Side-chain swaps in a nanobody against a Death on curing protein

The surface covered by this nanobody lay mostly on the helices of a Death on curing protein from Rhizobiaceae. It combined aromatic and aliphatic side chains with polar and charged neighbours, and extended onto a short strand and nearby loops.

Target sequence: MPAEAIIKFNRQQVALTEENYALLFPEKLDGAIMRPQNSFYYDGNSDVVSLSVNLMLSVASAHAFEQGNKRTGFVSGYAFLLSNGYDIRADLLDSAYLGQAFTDLIKRVRTASEFEAILKANVFAV

Starting nanobody: QLQLVESGGGLVQAGGSLRLSCTASGSSLFMGWFRQGPGKEREFVAVISTDSGSTYYVDSVKGRFTISRDNAKNTLYLQMNSLKSEDTAVYYCAAIVILFFRPIYYWGKGTRVTVSS

Computed backbone of the complex, before any changes:
């Protein structure tokens, strides 16, 4: 996932809410992008959903942007899934639950394994 | 509300080509093409990232169809080559945005492609 794509995701998300765009820490963004690559190369992780969650967490937790870090993390993971031929069932019931589950993950109320399970239940091959 | 308008459908002989167009009224994360053949459910054809230009195709169209986008015109294209009778369908343009952790699809009204033998 190129940094320029993630930067554009943040710009789009903060524009929807009239929040400021600023990339405060470019080096933290570069570090966040490396996390799924390191999981793939060093841990042998080729599970697309697991790598997507790694990317979501890495970007959301890096706090490289002034605003919209959690939303940018989610969008980045979604973009990764779709580029690999997977989509999320986004019906009204599942989308409300999924957003809350991601928020709970960021707040450490829910484990990464629990979030992966929720996401896998809502992901399908296109 | 994002508006999508398709064009370029028509009647073509097997082995022929068509280029579909779709103009969007606003920006999105992804744009793509879906199709619905007679008596079938709507199926995925191809998707492109509006940012990176990364693409993904269903296996049945790989090597025959090319998705592309003109970002300045907010216009999506599908170049369809080596058309087969099973490609006969209504082709729908789609756009995907993410709003508050929710993927949202917007759909065009469709353009009909008929491939005759």
């Amino acid at each position: 996932m190129p940094a320029e794509a993630i930067i554009k995701f943040n710009r789009q998300q903060v524009a929807l809410t009239e929040e400021n765009y600023a990339l405060l820490f470019p080096e933290k963004l570069d570090g966040a992008i490396m996390r799924p690559q390191n999981s793939f190369y060093y841990d042998g992780n080729s599970d697309v959903v697991s790598l997507s969650v790694n990317l979501m967490l890495s970007v959301a937790s890096a706090h490289a942007f002034e605003q919209g870090n959690k939303r940018t993390g989610f969008v980045s993971g979604y973009a990764f899934l779709l580029s690999n031929g997977y989509d999320i069932r986004a019906d009204l019931l599942d989308s409300a639950y999924l957003g809350q589950a991601f928020t709970d993950l960021i707040k450490r109320v829910r484990t990464a394994s629990e979030f992966e399970a929720i996401l896998k239940a809502n992901v399908f091959a296109v | 509300q994002l508006q999508l308008v398709e064009s370029g459908g028509g009647l073509v002989q097997a082995g022929g080509s068509l280029r579909l167009s779709c103009t969007a009224s606003g920006s999105s994360l992804f744009m793509g093409w879906f199709r619905q053949g007679p008596g079938k459910e709507r199926e995925f054809v191809a998707v492109i990232s509006t940012d990176s230009g990364s693409t993904y195709y269903v296996d049945s169209v790989k090597g025959r169809f090319t998705i592309s986008r003109d970002n300045a015109k907010n216009t999506l294209y599908l170049q369809m080559n080596s058309l087969k009778s099973e490609d006969t369908a209504v082709y729908y343009c789609a756009a995907i945005v993410i709003l508050f952790f929710r993927p949202i699809y917007y759909w065009g009204k469709g353009t009909r492609v008929t491939v005759s033998s």

Numbering runs sequentially along each chain, not by an antibody scheme. Binder L29 and F30, in CDR1, covered target F9, V75, Y78, A79 and L82. CDR3 shared V75 and Y78 and reached along that helix to K70, while binder D51 and Y56 met the target's N-terminal helix and C-terminus, respectively. All structures were modelled, and each effect reflects a computed assessment of the interface, not a measurement. Each mutant was made from, and compared with, the baseline, the best design up to that point.

1. Swapping I98E and F101S together sharply reduced predicted binding. Binder I98 had rested on target F74, V75 and Y78, and F101 on K70, R71, F74, G99 and F102. The mutant could not be placed reliably. A charge in a nonpolar site and the loss of a ring were both plausible causes.

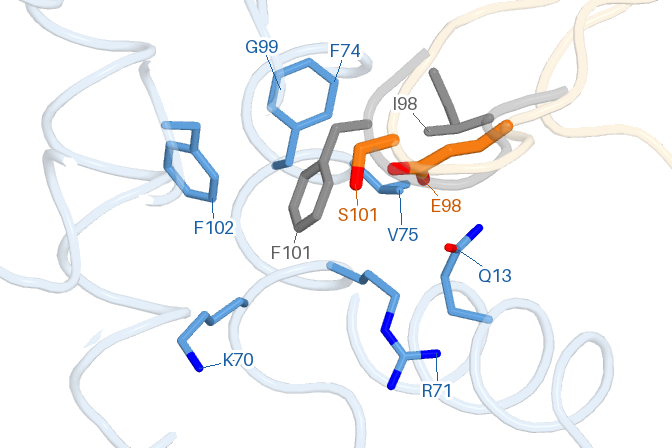
I98E and F101S overlaid on the earlier pose near target Q13, F74, V75 and F102, with old side chains gray, new ones orange and target residues blue. The close-ups each come from a single predicted structure, whose polar contacts are dashed; the discussion ignores those that don't recur across predictions.

2. The Y56F, Y105W mutant was expected to be a much weaker binder. Without its hydroxyl, binder residue 56 kept target G85 and V126 but lost N84. W105 still hydrogen-bonded to target D87 but no longer packed against it. Either tyrosine may have suited these polar neighbours better than its replacement.

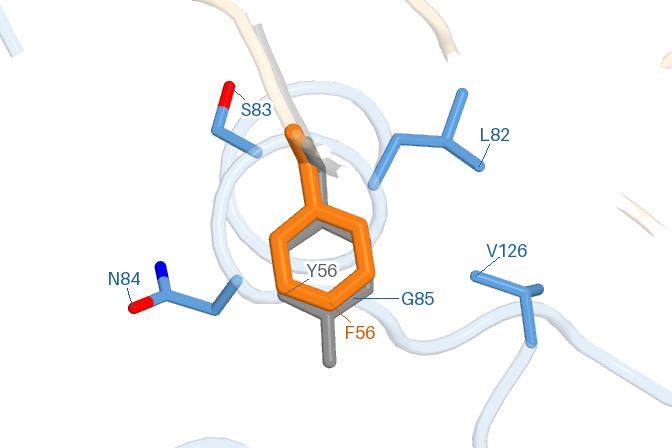
Y56F beside target N84, G85 and V126.

3. P103A reduced predicted binding. The proline had touched target Y78 and A90; alanine kept Y78 and exchanged A90 for L93, forming a hydrogen bond between backbones. Binder I98 also lost target F74. Because proline restricts the backbone, its removal may have let CDR3 settle less favorably.

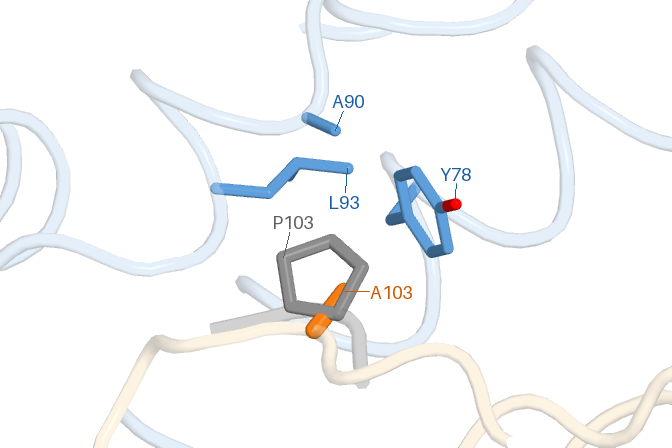
P103A with target Y78, A90 and L93.

4. With I98V, predicted binding improved, and this mutant became the baseline. Valine, one carbon smaller, preserved the backbone hydrogen bond to target Q13 and the packing on F74, V75 and Y78. These unchanged contacts did not explain the gain, though a smaller branched side chain may have fitted more easily.

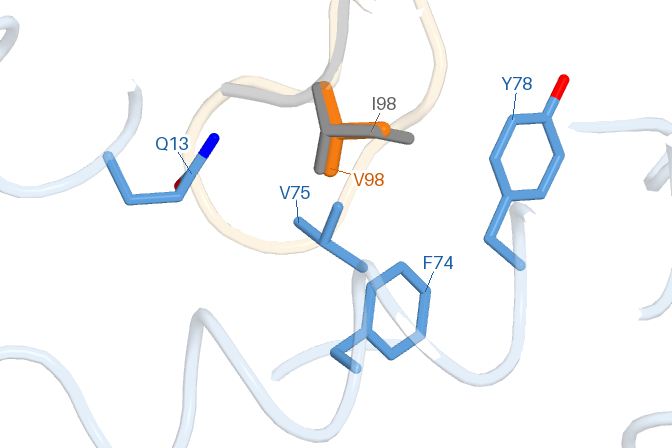
I98V against target Q13, F74, V75 and Y78.

5. Adding T50V and F101W gave what was expected to be a stronger binder, and both swaps joined I98V in the baseline. Binder T50 had only grazed target Q12, and V50 had no consistent partner. W101 retained target K70, R71, F74, G99 and F102. Its larger ring may have filled that site better, but neither swap was tested alone.

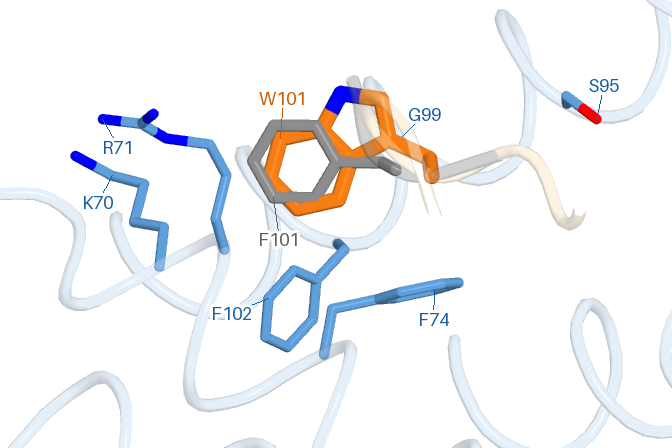
F101W among target K70, R71, F74, G99 and F102.

6. P103A, repeated on the new baseline, greatly reduced predicted binding. Alanine again kept target Y78 and added L93. New contacts elsewhere, including binder I96 with target L82 and binder R102 with target D94, did not compensate, consistent with a role for proline in shaping the loop.

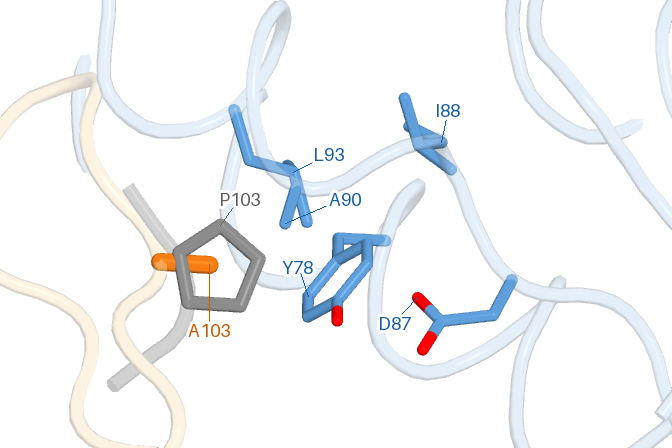
P103A near target Y78, A90 and L93.

7. Combining L29F with the reversion V98I was expected to yield a far weaker binder. F29 kept target F9 and V75 but traded Y78 for Q12, while I98 lost F74. A new salt bridge from binder D51 to target K8 was no remedy. The reversion undid an earlier gain, so the phenylalanine's share remained uncertain.

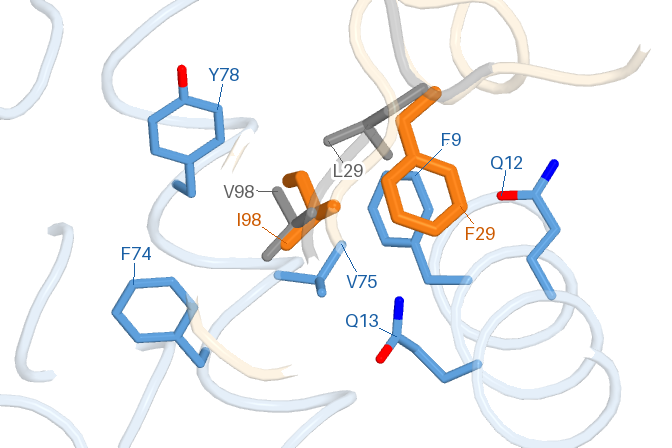
L29F and V98I with target F9, Q12, F74, V75 and Y78.

8. Predicted binding fell steeply with S28E. Both serine and glutamate merely brushed target Q12, so the contacts offered no explanation. A longer, charged residue next to binder L29 might have disturbed CDR1.

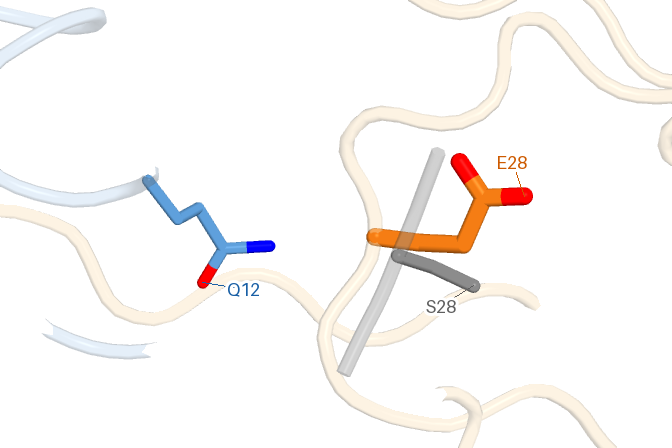
S28E next to target Q12.

9. The D51Y, R102W mutant was expected to bind much more weakly. Binder D51 had lain against target A5, K8 and F9. R102 had hydrogen-bonded to the backbone of target A90 and touched A90, L92 and S95. No dependable pose emerged, and either bulky ring could have been responsible.

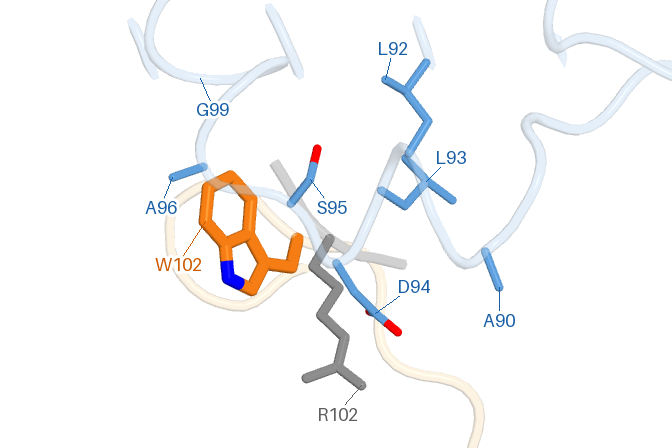
R102W near target A90, L92 and S95.

10. Pairing L29W with S52I strongly reduced predicted binding. Like phenylalanine before it, W29 left target Y78 for Q12, this time adding a hydrogen bond. Binder residue 52, previously just skimming target P2, now covered M1, P2 and A5. Losing leucine's fit against Y78 may have outweighed these additions, although the swaps were not separated.

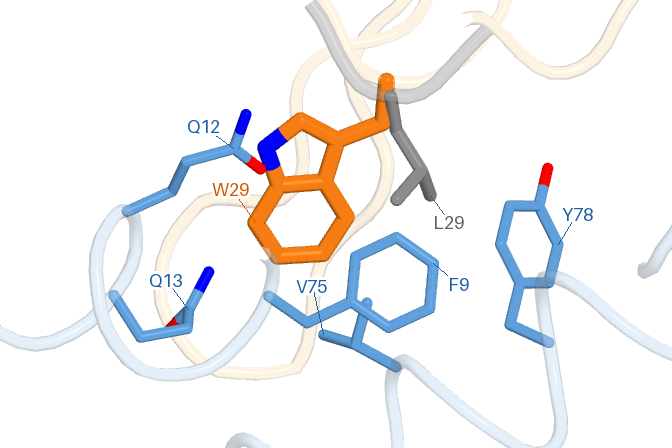
L29W among target F9, Q12, V75 and Y78.

11. L99P was expected to make a much weaker binder. Leucine had made only glancing contact with target L16, as proline did with Q13 and L16. Nearby, however, binder I96 lost target Y78 and binder R102 lost target S95, suggesting that proline's backbone constraint had distorted CDR3.

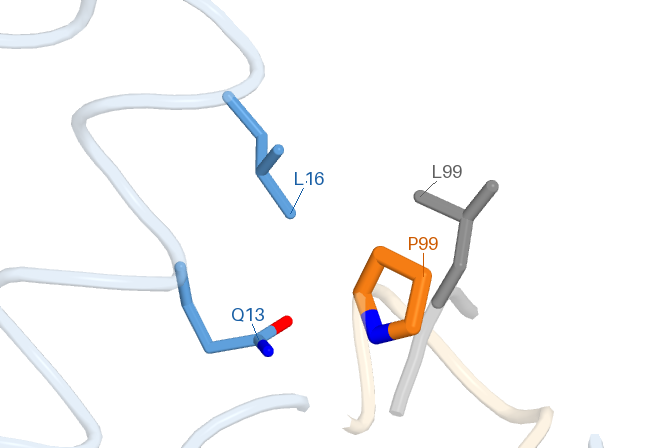
L99P beside target Q13 and L16.

12. After Y56S, predicted binding was greatly reduced. The tyrosine had spanned target N84, G85 and V126, whereas the serine mutant had no trustworthy placement. Serine offers a hydroxyl but was probably too short to replace the ring's packing.

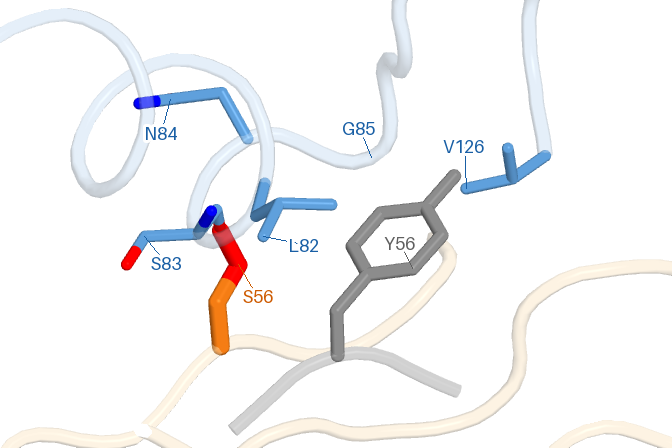
Y56S near target N84, G85 and V126.

13. Y105L caused a large drop in predicted binding. Tyrosine had hydrogen-bonded to target D87, which a leucine side chain cannot do, and the mutant's pose was uncertain. The site appeared to favor a hydrogen-bond donor of suitable shape and reach.

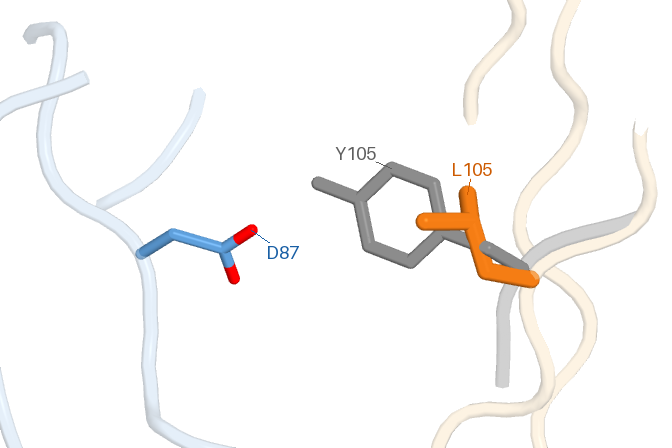
Y105L overlaid on the earlier pose beside target D87.

14. The P103Y mutant was expected to be a far weaker binder. Tyrosine kept target Y78 and added packing and hydrogen bonds with F74 and L93, but binder V98 lost Y78. Small and large replacements had now both done worse, pointing to proline's backbone geometry more than its size.

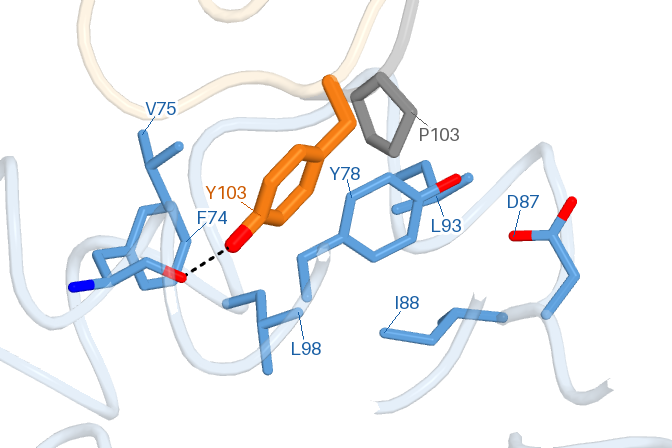
P103Y among target F74, Y78 and L93.

15. Predicted binding was reduced by L29N. Asparagine hydrogen-bonded to target Q12 but gave up leucine's packing on F9, V75 and Y78. As the two side chains are similar in size, the loss of nonpolar surface was the likely cause.

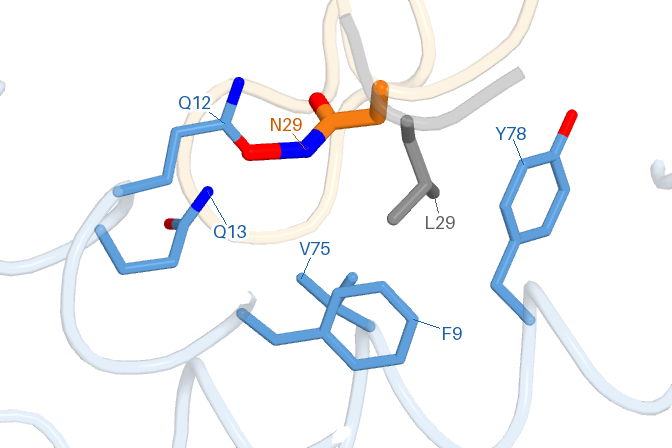
L29N with target F9, Q12, V75 and Y78.

16. D51W was expected to weaken binding severely. Aspartate had fitted against target A5, K8 and F9, and with tryptophan no convincing complex was obtained. The large ring may have crowded this helix, and the swap also removed a negative charge near K8.

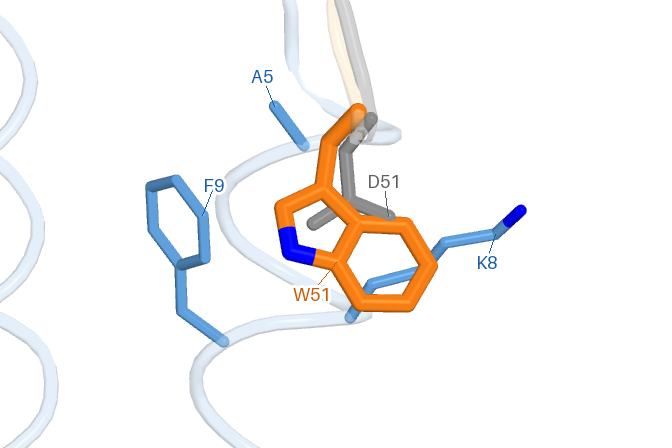
D51W beside target A5, K8 and F9.

17. Together, S52R and Y105R left predicted binding much reduced. Binder S52 had scarcely reached target P2, while Y105 had bonded to target D87. Arginine can pair with aspartate in principle, but no reliable pose supported that here, and the loss could not be assigned to either swap.

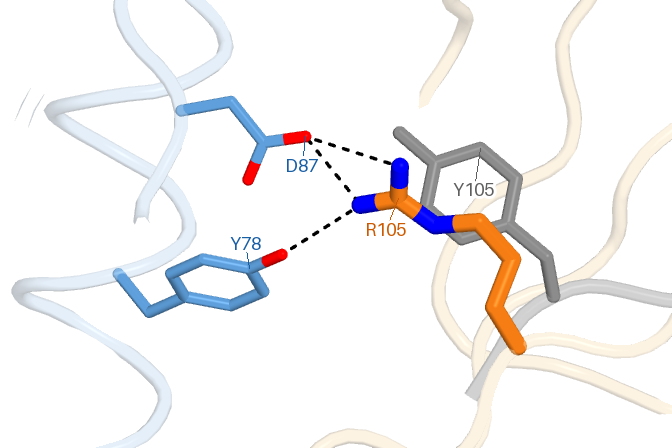
Y105R near target Y78 and D87.

The best design overall was mutant 5, carrying T50V, I98V and F101W. Its interface was modelled with confidence, and it was expected to be a stronger binder than the starting nanobody.

Final nanobody: QLQLVESGGGLVQAGGSLRLSCTASGSSLFMGWFRQGPGKEREFVAVISVDSGSTYYVDSVKGRFTISRDNAKNTLYLQMNSLKSEDTAVYYCAAIVVLFWRPIYYWGKGTRVTVSS

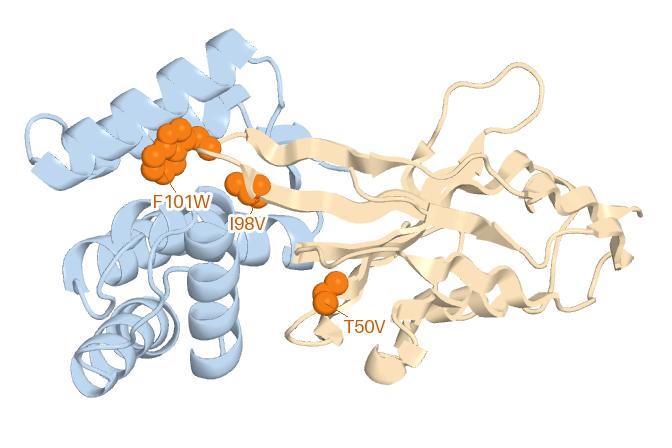
The final complex, with the target pale blue, the binder pale orange and the side chains changed by T50V, I98V and F101W as orange spheres.

Against this target, the predictions favored compact aliphatic side chains on the nonpolar patch around V75 and Y78: leucine at binder position 29 and valine at 98. They favored a large aromatic at 101, against target F74 and F102, although tryptophan's advantage was seen only alongside T50V. Around this core they preferred binder D51 near target K8, Y56 across N84, G85 and V126, and Y105 bonded to D87, with proline at 103 but not at 99.

The predictions argued against glutamate at 28, asparagine at 29, tryptophan at 51, serine at 56 and leucine at 105. Paired swaps also cast doubt on rings at 29 or 102, charge at 98 and a small polar residue at 101. New hydrogen bonds and salt bridges were no sign of improvement when established nonpolar packing was lost with them.